# Fitting an antibody Fv to a bacterial ribonuclease P protein

The site on this ribonuclease P protein component, from Pseudomonadota, posed a mixed chemical problem. Its strands carried nonpolar side chains, while the surrounding loops were rich in lysine, arginine and aspartate. A binder had to cover a greasy surface while accommodating charges of both signs around it. Every structure and binding effect described here was computed, and none was measured.

Target sequence: MVISKKIYHSSYSSIFFDDDSPDLKLKIVVKKKDYSLAVQRNKIKRWIREIFNKNLLNNGYVVVVRSGFLETGFKNISSDFQTALDNFVKGR

Starting Fv, heavy-chain and light-chain variable domains: VH: QVQLVESGGGVVQPGRSLRLSCAASGFTSSKNDAHWVRQAPGKGLEWVALISYDGSNKYYADSVKGRFTISRDNSKNTVYLQVNTLRAEDTALYYCARTLYYVKDDEFWYDMYWGQGTLVTVSS VL: QSVLTQPPSVSAAPGQMVTISCSGSSSKIGNYIFSWYQHLPGTAPKLLIYDNDNRPSGIPDRFSGSKSGTSVTLGITGLQTGDEADYYCGTWGPKKDIRVFGGGTKLTVL

Modelled complex:
Amino acid sequence: MVISKKIYHSSYSSIFFDDDSPDLKLKIVVKKKDYSLAVQRNKIKRWIREIFNKNLLNNGYVVVVRSGFLETGFKNISSDFQTALDNFVKGR
Amino acid sequence: QVQLVESGGGVVQPGRSLRLSCAASGFTSSKNDAHWVRQAPGKGLEWVALISYDGSNKYYADSVKGRFTISRDNSKNTVYLQVNTLRAEDTALYYCARTLYYVKDDEFWYDMYWGQGTLVTVSS
Amino acid sequence: QSVLTQPPSVSAAPGQMVTISCSGSSSKIGNYIFSWYQHLPGTAPKLLIYDNDNRPSGIPDRFSGSKSGTSVTLGITGLQTGDEADYYCGTWGPKKDIRVFGGGTKLTVL
Repeated sequence: MVISKKIYHSSYSSIFFDDDSPDLKLKIVVKKKDYSLAVQRNKIKRWIREIFNKNLLNNGYVVVVRSGFLETGFKNISSDFQTALDNFVKGR
Repeated sequence: QVQLVESGGGVVQPGRSLRLSCAASGFTSSKNDAHWVRQAPGKGLEWVALISYDGSNKYYADSVKGRFTISRDNSKNTVYLQVNTLRAEDTALYYCARTLYYVKDDEFWYDMYWGQGTLVTVSS
Repeated sequence: QSVLTQPPSVSAAPGQMVTISCSGSSSKIGNYIFSWYQHLPGTAPKLLIYDNDNRPSGIPDRFSGSKSGTSVTLGITGLQTGDEADYYCGTWGPKKDIRVFGGGTKLTVL
């Protein structure tokens, strides 16, 4: 699945929109090499779903998580994601 | 397999123009961003320009802003760099690169493909 | 937008390990995403590391990248004579549309 519409790109995460499959559910990619514990990966997914649910967004988005995500903290991530998502939605 | 072929380089006088081309084959998707990167003799790599996969976003290094124009024709799988008002410092080997993001087996990947370069020589 | 600084050269014997550093002139380097490139004489550049520490398909695991705060490093183990090349760090600033390369490091395998 090739993803092309880049919404957000930082040291700890990226957000894409899949123009080819805009109706597919939100996809969250967290590598085991970055977060080996399932509880960590589940926590990350819970944080991302919370941010997207708050914005009434789900389908078509792909979120890639890198090391440093949890250390950045929910408050900072939520702010960064919100700015990027607002800009993308307005430009649609 | 993916192949990129640059063309359009040559020897030209200062102030003249060239149009560089980057033809691509072997891509399964046109959803690749394209870059021009140059290397002057005895120097390192310098990023020159970027065009998004759909052509909606174009970005330039300050050293070429206003003189160079990047464009693409996705029906021909080709990216162009129009290089105008050439200066001696524009002498370089010009590489084209294409980048893809994709998800496969729940893993995120980034591929980057490069051409062999096309030489531009600006000589008085 | 920060100028990226690399050592001009490094050397080591075959089979040994070498590291190549990359640093920005700004304390904001912690917000950047780094890539590493190999440029063998007479060939096109090749991506070795993307997103700080990921290898593209086909890059052997003796190449590694790391980023810890302001410390950005390419590691190469089991050095081979074919590793003799120029190595560049590159970055994506906070804006995804901006690219900068380091000045390059020449690796000599003695």

Residues are numbered sequentially along each chain. In the starting model, heavy-chain CDR-H3 paired backbone to backbone with the target's first strand, while the light-chain loops lay against target H9 to S11, K33 and R66. A script chose the edits and applied each set to the running best, initially this design.

## Trial 1. Two CDR-H3 aromatics

Heavy-chain Y101N + F108L lowered predicted affinity. N101 kept the backbone hydrogen bond to target I3 and still touched F16, but gave up the tyrosine's packing against I3 and K6. L108 reached target F16 and V64 but no longer I3. The smaller side chains probably covered this nonpolar patch less well, and the starting design was kept.

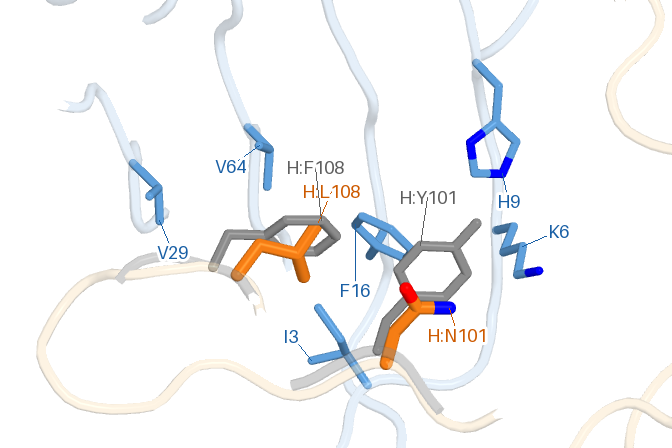
Heavy-chain Y101N + F108L near target I3, K6, F16 and V64, with old side chains gray, new ones orange and target residues blue. Throughout, dashed lines are the polar contacts of just the one model drawn; the text follows the consensus of the predictions, so the two can differ.

## Trial 2. CDR-H2 and CDR-L1

With heavy-chain Y53W + light-chain I33L, predicted affinity was essentially unchanged. W53 still lay against target S4 and exchanged a hydrogen bond to D19 for one to S4. L33 kept target H9 and S11 but traded S10 for R66. These exchanges may have balanced out, and neither edit was adopted.

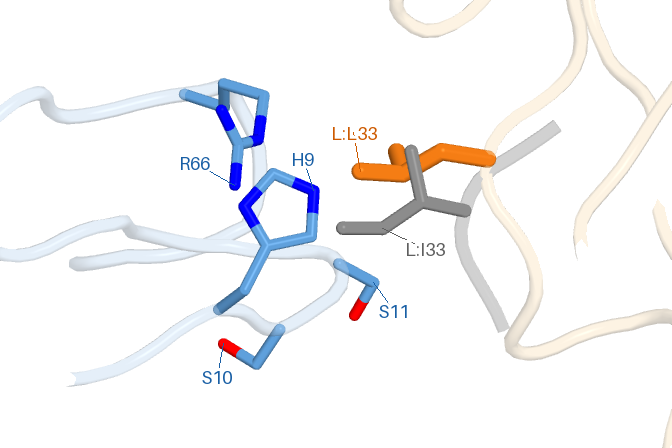
Light-chain I33L beside target H9, S10, S11 and R66.

## Trial 3. CDR-H3 and CDR-L2

Predicted binding was much weaker after heavy-chain V103P + light-chain D53W, and the variant could not be placed reliably. V103 had hydrogen-bonded to the backbone of target M1 and nestled against M1, K27 and V29. Proline lacks an amide hydrogen and could disrupt such pairing, while tryptophan could not replace D53's salt bridge to target K33. Both edits were discarded.

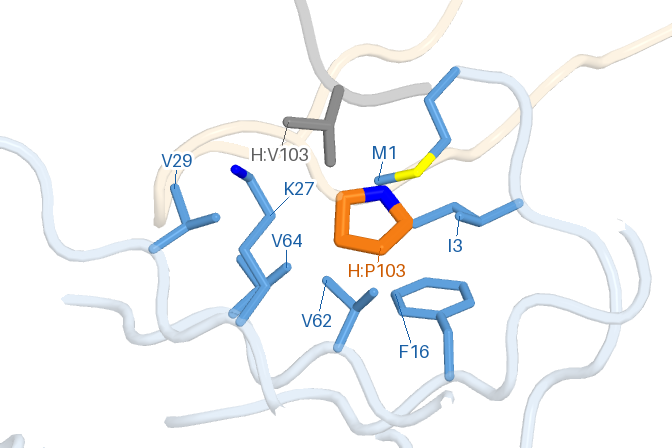
Heavy-chain V103P, laid onto the earlier design's pose, near target M1, I3, K27 and V29.

## Trial 4. CDR-H3 and CDR-L2

Heavy-chain Y102G + light-chain D51Y had a strongly negative predicted effect and left the binding mode uncertain. Y102 had rested on target V2, and D51 had formed a salt bridge with target R66. Glycine may have loosened the loop, and tyrosine offered the arginine no countercharge. The running best stood.

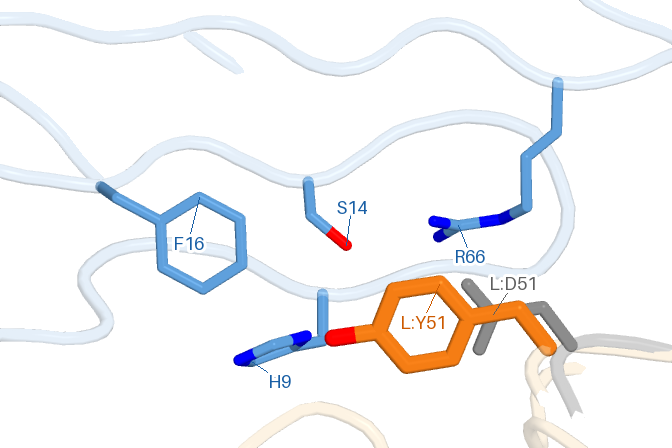
Light-chain D51Y with target H9, S14, F16 and R66.

## Trial 5. CDR-H3 and CDR-L1

Heavy-chain F108Y + light-chain I33P increased predicted affinity. The ring at 108 left target I3 and F16 for V29 and K31, kept V64, and gained a backbone hydrogen bond with K31. Heavy-chain V103 picked up target I3, although heavy-chain D106 lost its salt bridge to target K27. P33 retained target H9 and S10 but not S11.

Tyrosine may suit this boundary between nonpolar and charged surface, and proline may have steadied CDR-L1, but their contributions were not separated. The variant became the running best.

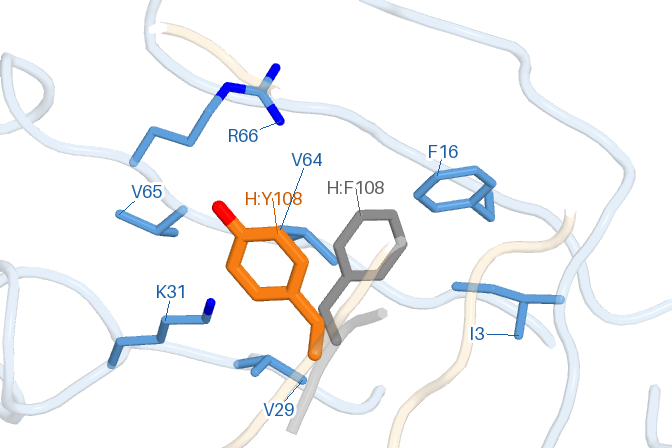
Heavy-chain F108Y among target I3, F16, V29, K31 and V64.

## Trial 6. CDR-H3 and CDR-L2

Predicted affinity fell sharply with heavy-chain L100M + light-chain D51A, and no dependable model of the complex emerged. L100 had touched target V2, and methionine preserved its nonpolar character. Alanine removed the charge that had paired with target R66, making it the likelier cause on chemical grounds. Neither edit was kept.

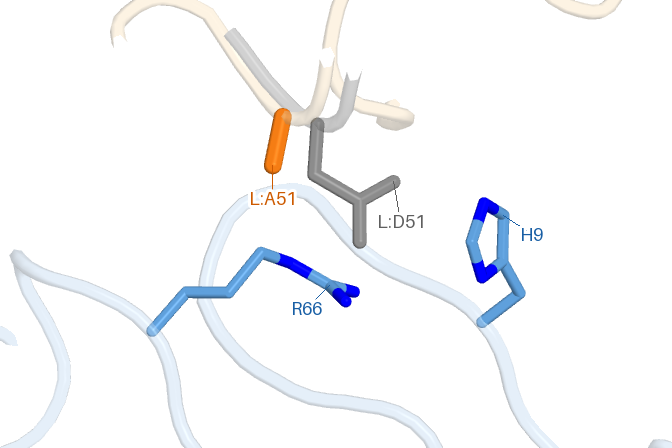
Light-chain D51A, laid onto the earlier design's pose, near target H9 and R66.

## Trial 7. CDR-H3 and CDR-L2

The heavy-chain Y108R + light-chain D51E variant was far inferior by the score. E51 preserved the salt bridge to target R66. R108 formed one with target D34 but lost V29 and the backbone hydrogen bond with K31, while heavy-chain L100 left target V2. The new ion pair apparently could not repay the lost fit, though the longer acid at 51 may also have cost something. The pair was rejected.

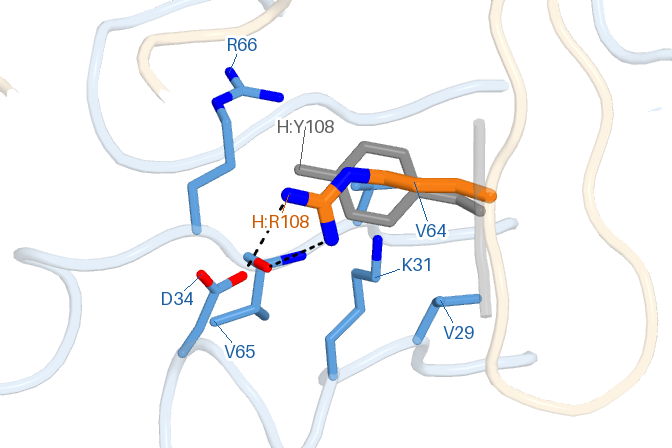
Heavy-chain Y108R with target V29, K31, D34 and V64.

## Trial 8. CDR-H2 and CDR-H3

Heavy-chain Y53F + D105S weakened predicted binding. F53 stayed against target S4 but, lacking a hydroxyl, lost the hydrogen bond to D19. S105 kept the backbone hydrogen bond with target K27 while removing a negative charge near that lysine. Either loss could have mattered, and both edits were dropped.

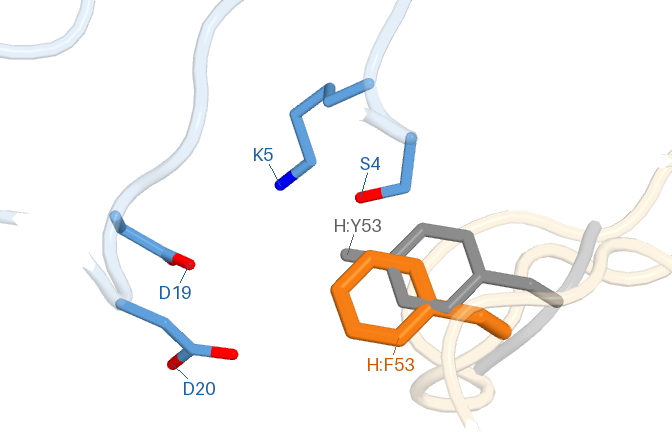
Heavy-chain Y53F beside target S4, K5, D19 and D20.

## Trial 9. CDR-H1 and CDR-H3

For heavy-chain S29G + Y108L, predicted affinity was much lower. G29 lost the serine's contact with target V2. L108 settled against target I3, F16 and V64, as the original phenylalanine had, abandoning V29 and K31. Heavy-chain D106 regained its salt bridge to target K27, but this was evidently not enough, and the running best remained.

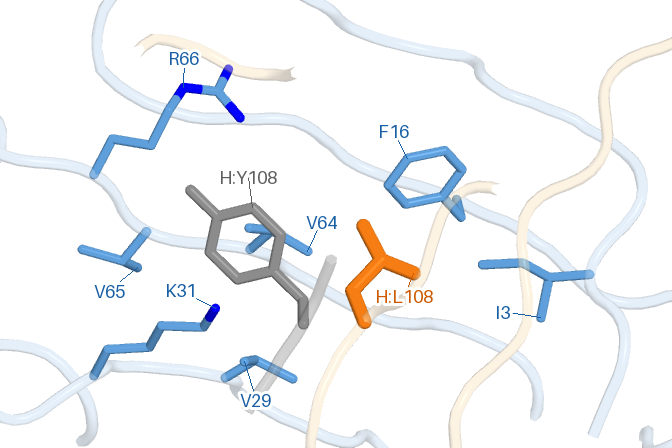
Heavy-chain Y108L among target I3, F16, V29, K31 and V64.

## Trial 10. CDR-H3 and CDR-L3

Predicted binding was stronger with heavy-chain E107D + light-chain P94F. E107 had only grazed target V29 and K31, whereas D107 formed a salt bridge with K31, and light-chain N54 lost its hydrogen bond to that lysine. Neither proline nor phenylalanine at 94 touched the target consistently. The shorter acid plausibly placed its charge better, although an indirect effect of F94 could not be excluded. Both edits entered the running best.

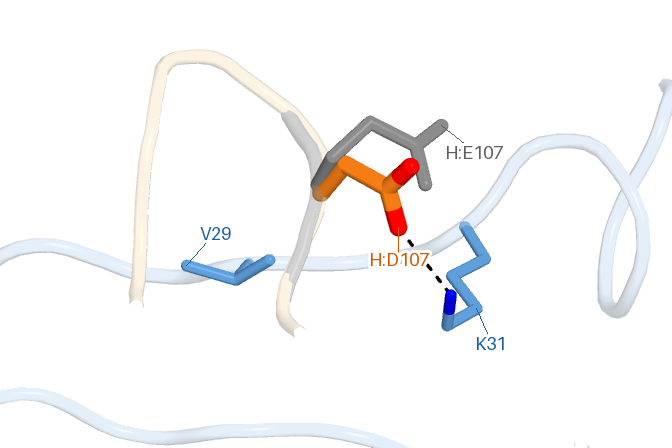
Heavy-chain E107D next to target V29 and K31.

## Trial 11. CDR-H3 and CDR-L2

Heavy-chain Y108R + light-chain N52D greatly decreased predicted affinity, leaving no trustworthy pose. Arginine put a positive charge where the tyrosine had met target V29, K31 and V64. N52 had hydrogen-bonded to target S11, including its backbone, and an aspartate side chain cannot serve as a donor as asparagine's can. Both changes were plausible liabilities, and neither was retained.

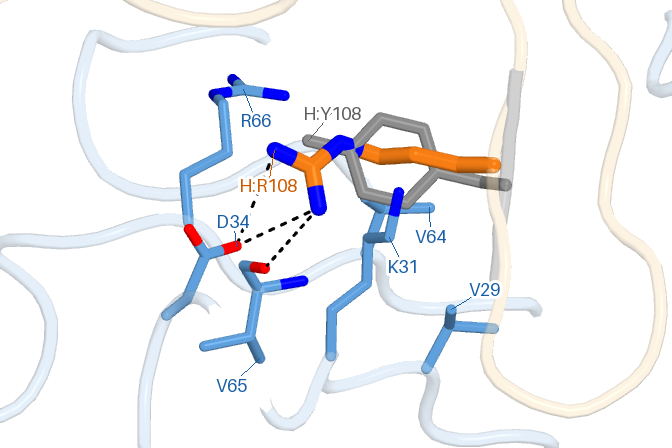
Heavy-chain Y108R near target V29, K31, D34 and R66.

## Trial 12. CDR-H3 and CDR-L1

The predicted effect of heavy-chain Y108E + light-chain Y32F was strongly negative. E108 kept the backbone hydrogen bond with target K31 and added a salt bridge to it, but lost V29, and heavy-chain L100 slipped off target V2. Position 32 only skimmed the target near H9 and S11 with either ring. Even a complementary charge seemed a poor substitute for tyrosine at 108, and the variant was set aside.

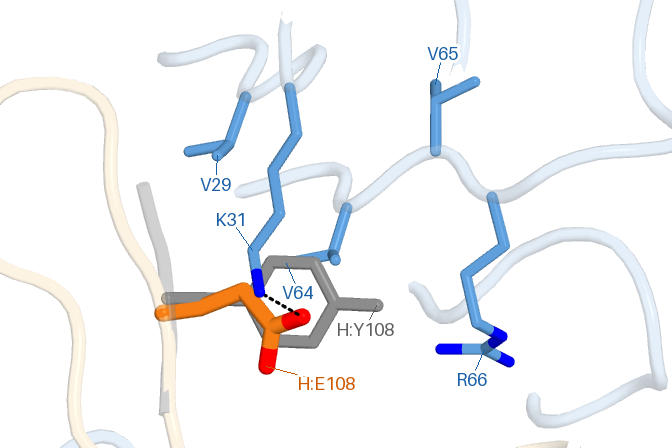
Heavy-chain Y108E with target V29, K31 and V64.

## Trial 13. CDR-H1 and CDR-H3

Heavy-chain S29L + Y102I gave lower predicted affinity. L29 no longer held target V2, and I102 merely brushed M1 and V2. Farther away, heavy-chain Y53 lost target S4 and D19, and light-chain K67 lost a hydrogen bond to target S11. Such scattered losses suggested a shift in the Fv's seating, and the edits were not carried forward.

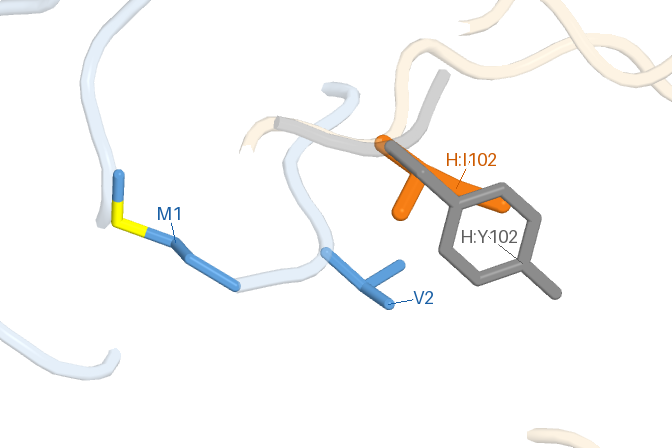
Heavy-chain Y102I beside target M1 and V2.

## Trial 14. CDR-H3 and CDR-L1

After heavy-chain Y101H + light-chain Y32K, predicted binding was far weaker and the pose was unresolved. Y101 had paired with the backbone of target I3 and covered I3 and F16, a task probably less suited to the smaller, more polar histidine. K32 replaced a marginal contact near target H9 to S11 with a positive charge facing an already basic protein. The running best was unchanged.

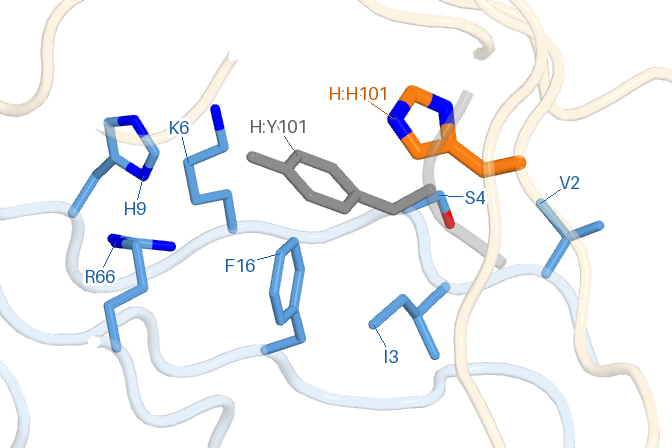
Heavy-chain Y101H, laid onto the earlier design's pose, near target I3, K6 and F16.

## Trial 15. CDR-H3 and CDR-L3

Heavy-chain Y102N + light-chain W92E raised predicted affinity. E92 hydrogen-bonded to target H9, which the tryptophan had by then only grazed, and light-chain F94 now lay against target I7 and Y8. N102 had little contact with target M1 or V2, but heavy-chain K31 moved from target S4 onto V2.

Replacing the bulky tryptophan may have let CDR-L3 settle closer, though neither edit was tested alone. This variant became the running best.

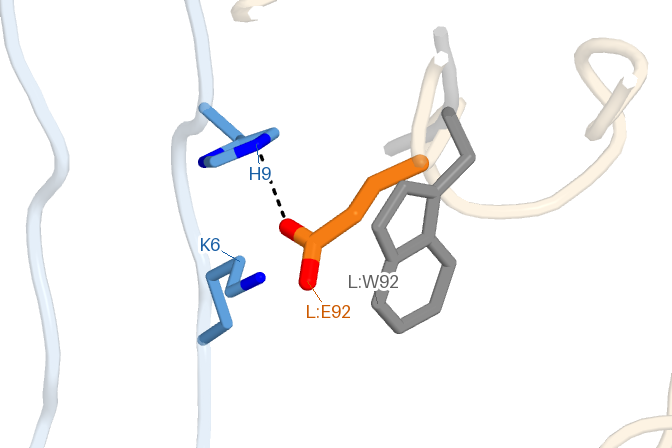
Light-chain W92E with target K6 and H9.

## Trial 16. CDR-H3 and CDR-L2

Predicted affinity decreased with heavy-chain D105G + light-chain N54E. G105 preserved the backbone hydrogen bond with target K27. In place of asparagine's hydrogen bond to target K33, E54 made salt bridges with K31 and K33, but it also approached D34. That repulsion, or a more flexible CDR-H3 with one acid fewer, may have outweighed the new pairs. Both edits were discarded.

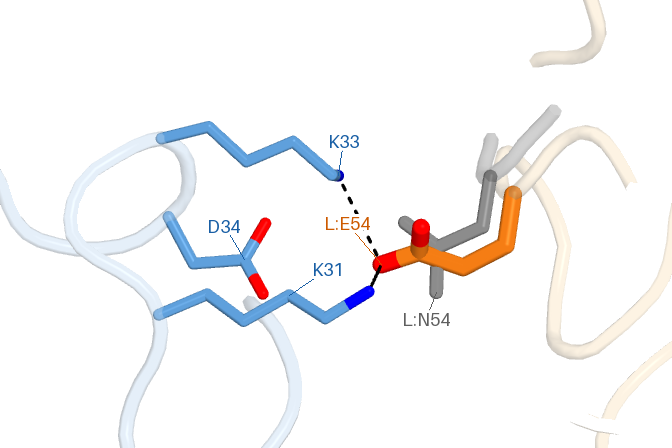
Light-chain N54E among target K31, K33 and D34.

## Trial 17. Neighbors in CDR-H3

With heavy-chain D106R + Y108F, the design was markedly inferior by the score. D106 had only fleeting contact with target V29 to K31, whereas R106 came near the like charge of target K45, and heavy-chain D107 lost its salt bridge to target K31. F108 kept target V64 and the backbone hydrogen bond with K31, but exchanged packing against V29 and K31 for F16. Charge reversal and ring displacement may both have contributed, and neither edit survived.

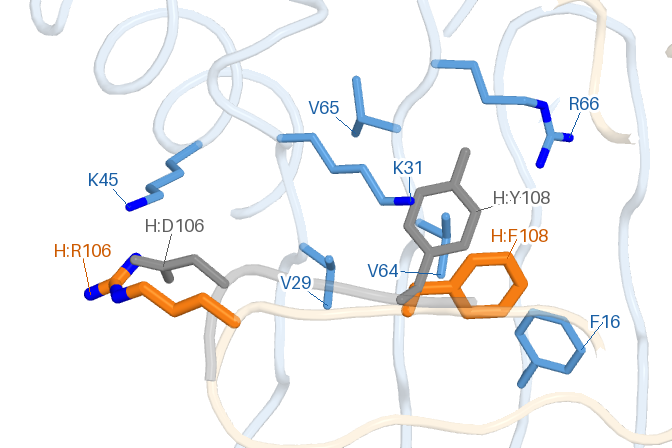
Heavy-chain D106R + Y108F with target F16, V29, K31, K45 and V64.

## Trial 18. CDR-H3 and CDR-L2

Heavy-chain L100F + light-chain N54F made predicted binding much weaker. F100 still touched target V2, but heavy-chain K31 lost V2 and its salt bridge to target D18, and heavy-chain V103 left target K27. F54 lay against target K31 and D34 without the hydrogen bond to K33. Extra bulk may have displaced neighbors while putting a nonpolar ring among charges. The pair was rejected.

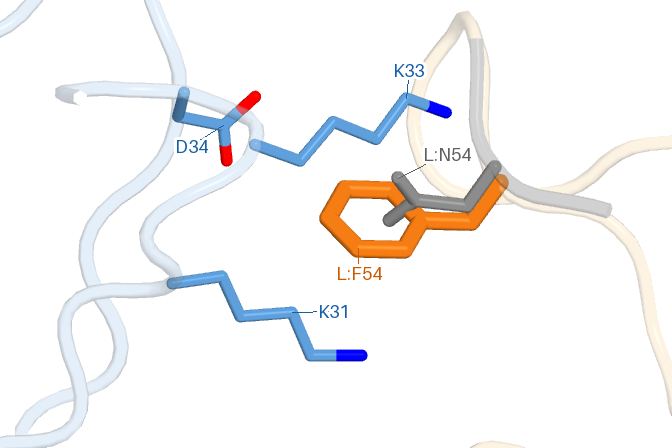
Light-chain N54F among target K31, K33 and D34.

## The resulting design

The overall best came from trial 15 and carried heavy-chain Y102N + E107D + F108Y and light-chain I33P + W92E + P94F. Its predicted affinity was far higher than that of the starting design, and its interface was modelled with confidence.

Final sequence: VH: QVQLVESGGGVVQPGRSLRLSCAASGFTSSKNDAHWVRQAPGKGLEWVALISYDGSNKYYADSVKGRFTISRDNSKNTVYLQVNTLRAEDTALYYCARTLYNVKDDDYWYDMYWGQGTLVTVSS VL: QSVLTQPPSVSAAPGQMVTISCSGSSSKIGNYPFSWYQHLPGTAPKLLIYDNDNRPSGIPDRFSGSKSGTSVTLGITGLQTGDEADYYCGTEGFKKDIRVFGGGTKLTVL

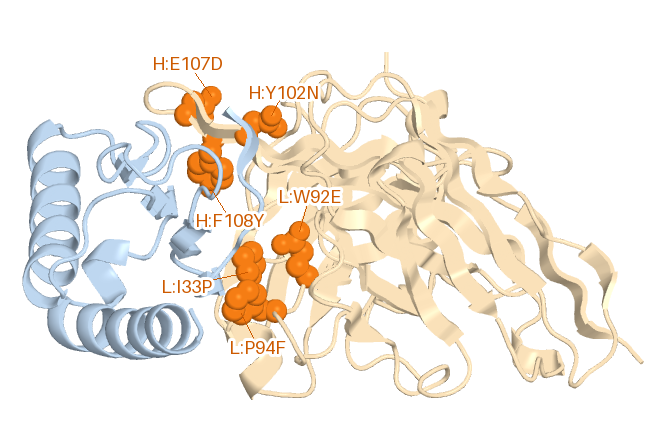
The whole final complex, with the target pale blue, the binder pale orange and side chains that differ from the start as orange spheres.

## What the predictions favored

Because edits came in pairs, these preferences are inferences. At the center, the predictions favored heavy-chain Y101 and V103, paired with the backbone of target I3 and M1 and covering the nearby nonpolar surface. Heavy-chain Y108 bridged target V29, K31 and V64, and every variant that replaced it fared much worse. Heavy-chain S29 and L100 flanked target V2, while position 102 needed no ring.

Around this core, they favored well-placed acids: heavy-chain D107 at target K31, and light-chain D51, D53 and E92 at target R66, K33 and H9, respectively. Heavy-chain K31 and Y53 supplied a positive charge and a hydroxyl to the target's acidic D18 to D20 loop. Neutral, polar light-chain N54 suited the mixed charges around target K33, while light-chain P33 and F94 gave nonpolar cover along target K6 to S11.

The changes to avoid were smaller polar residues at heavy-chain 101, proline at 103, charge or leucine at 108, arginine at 106, and replacement of light-chain D51. Additional salt bridges did not improve predicted binding when they came with lost core packing or a like charge nearby.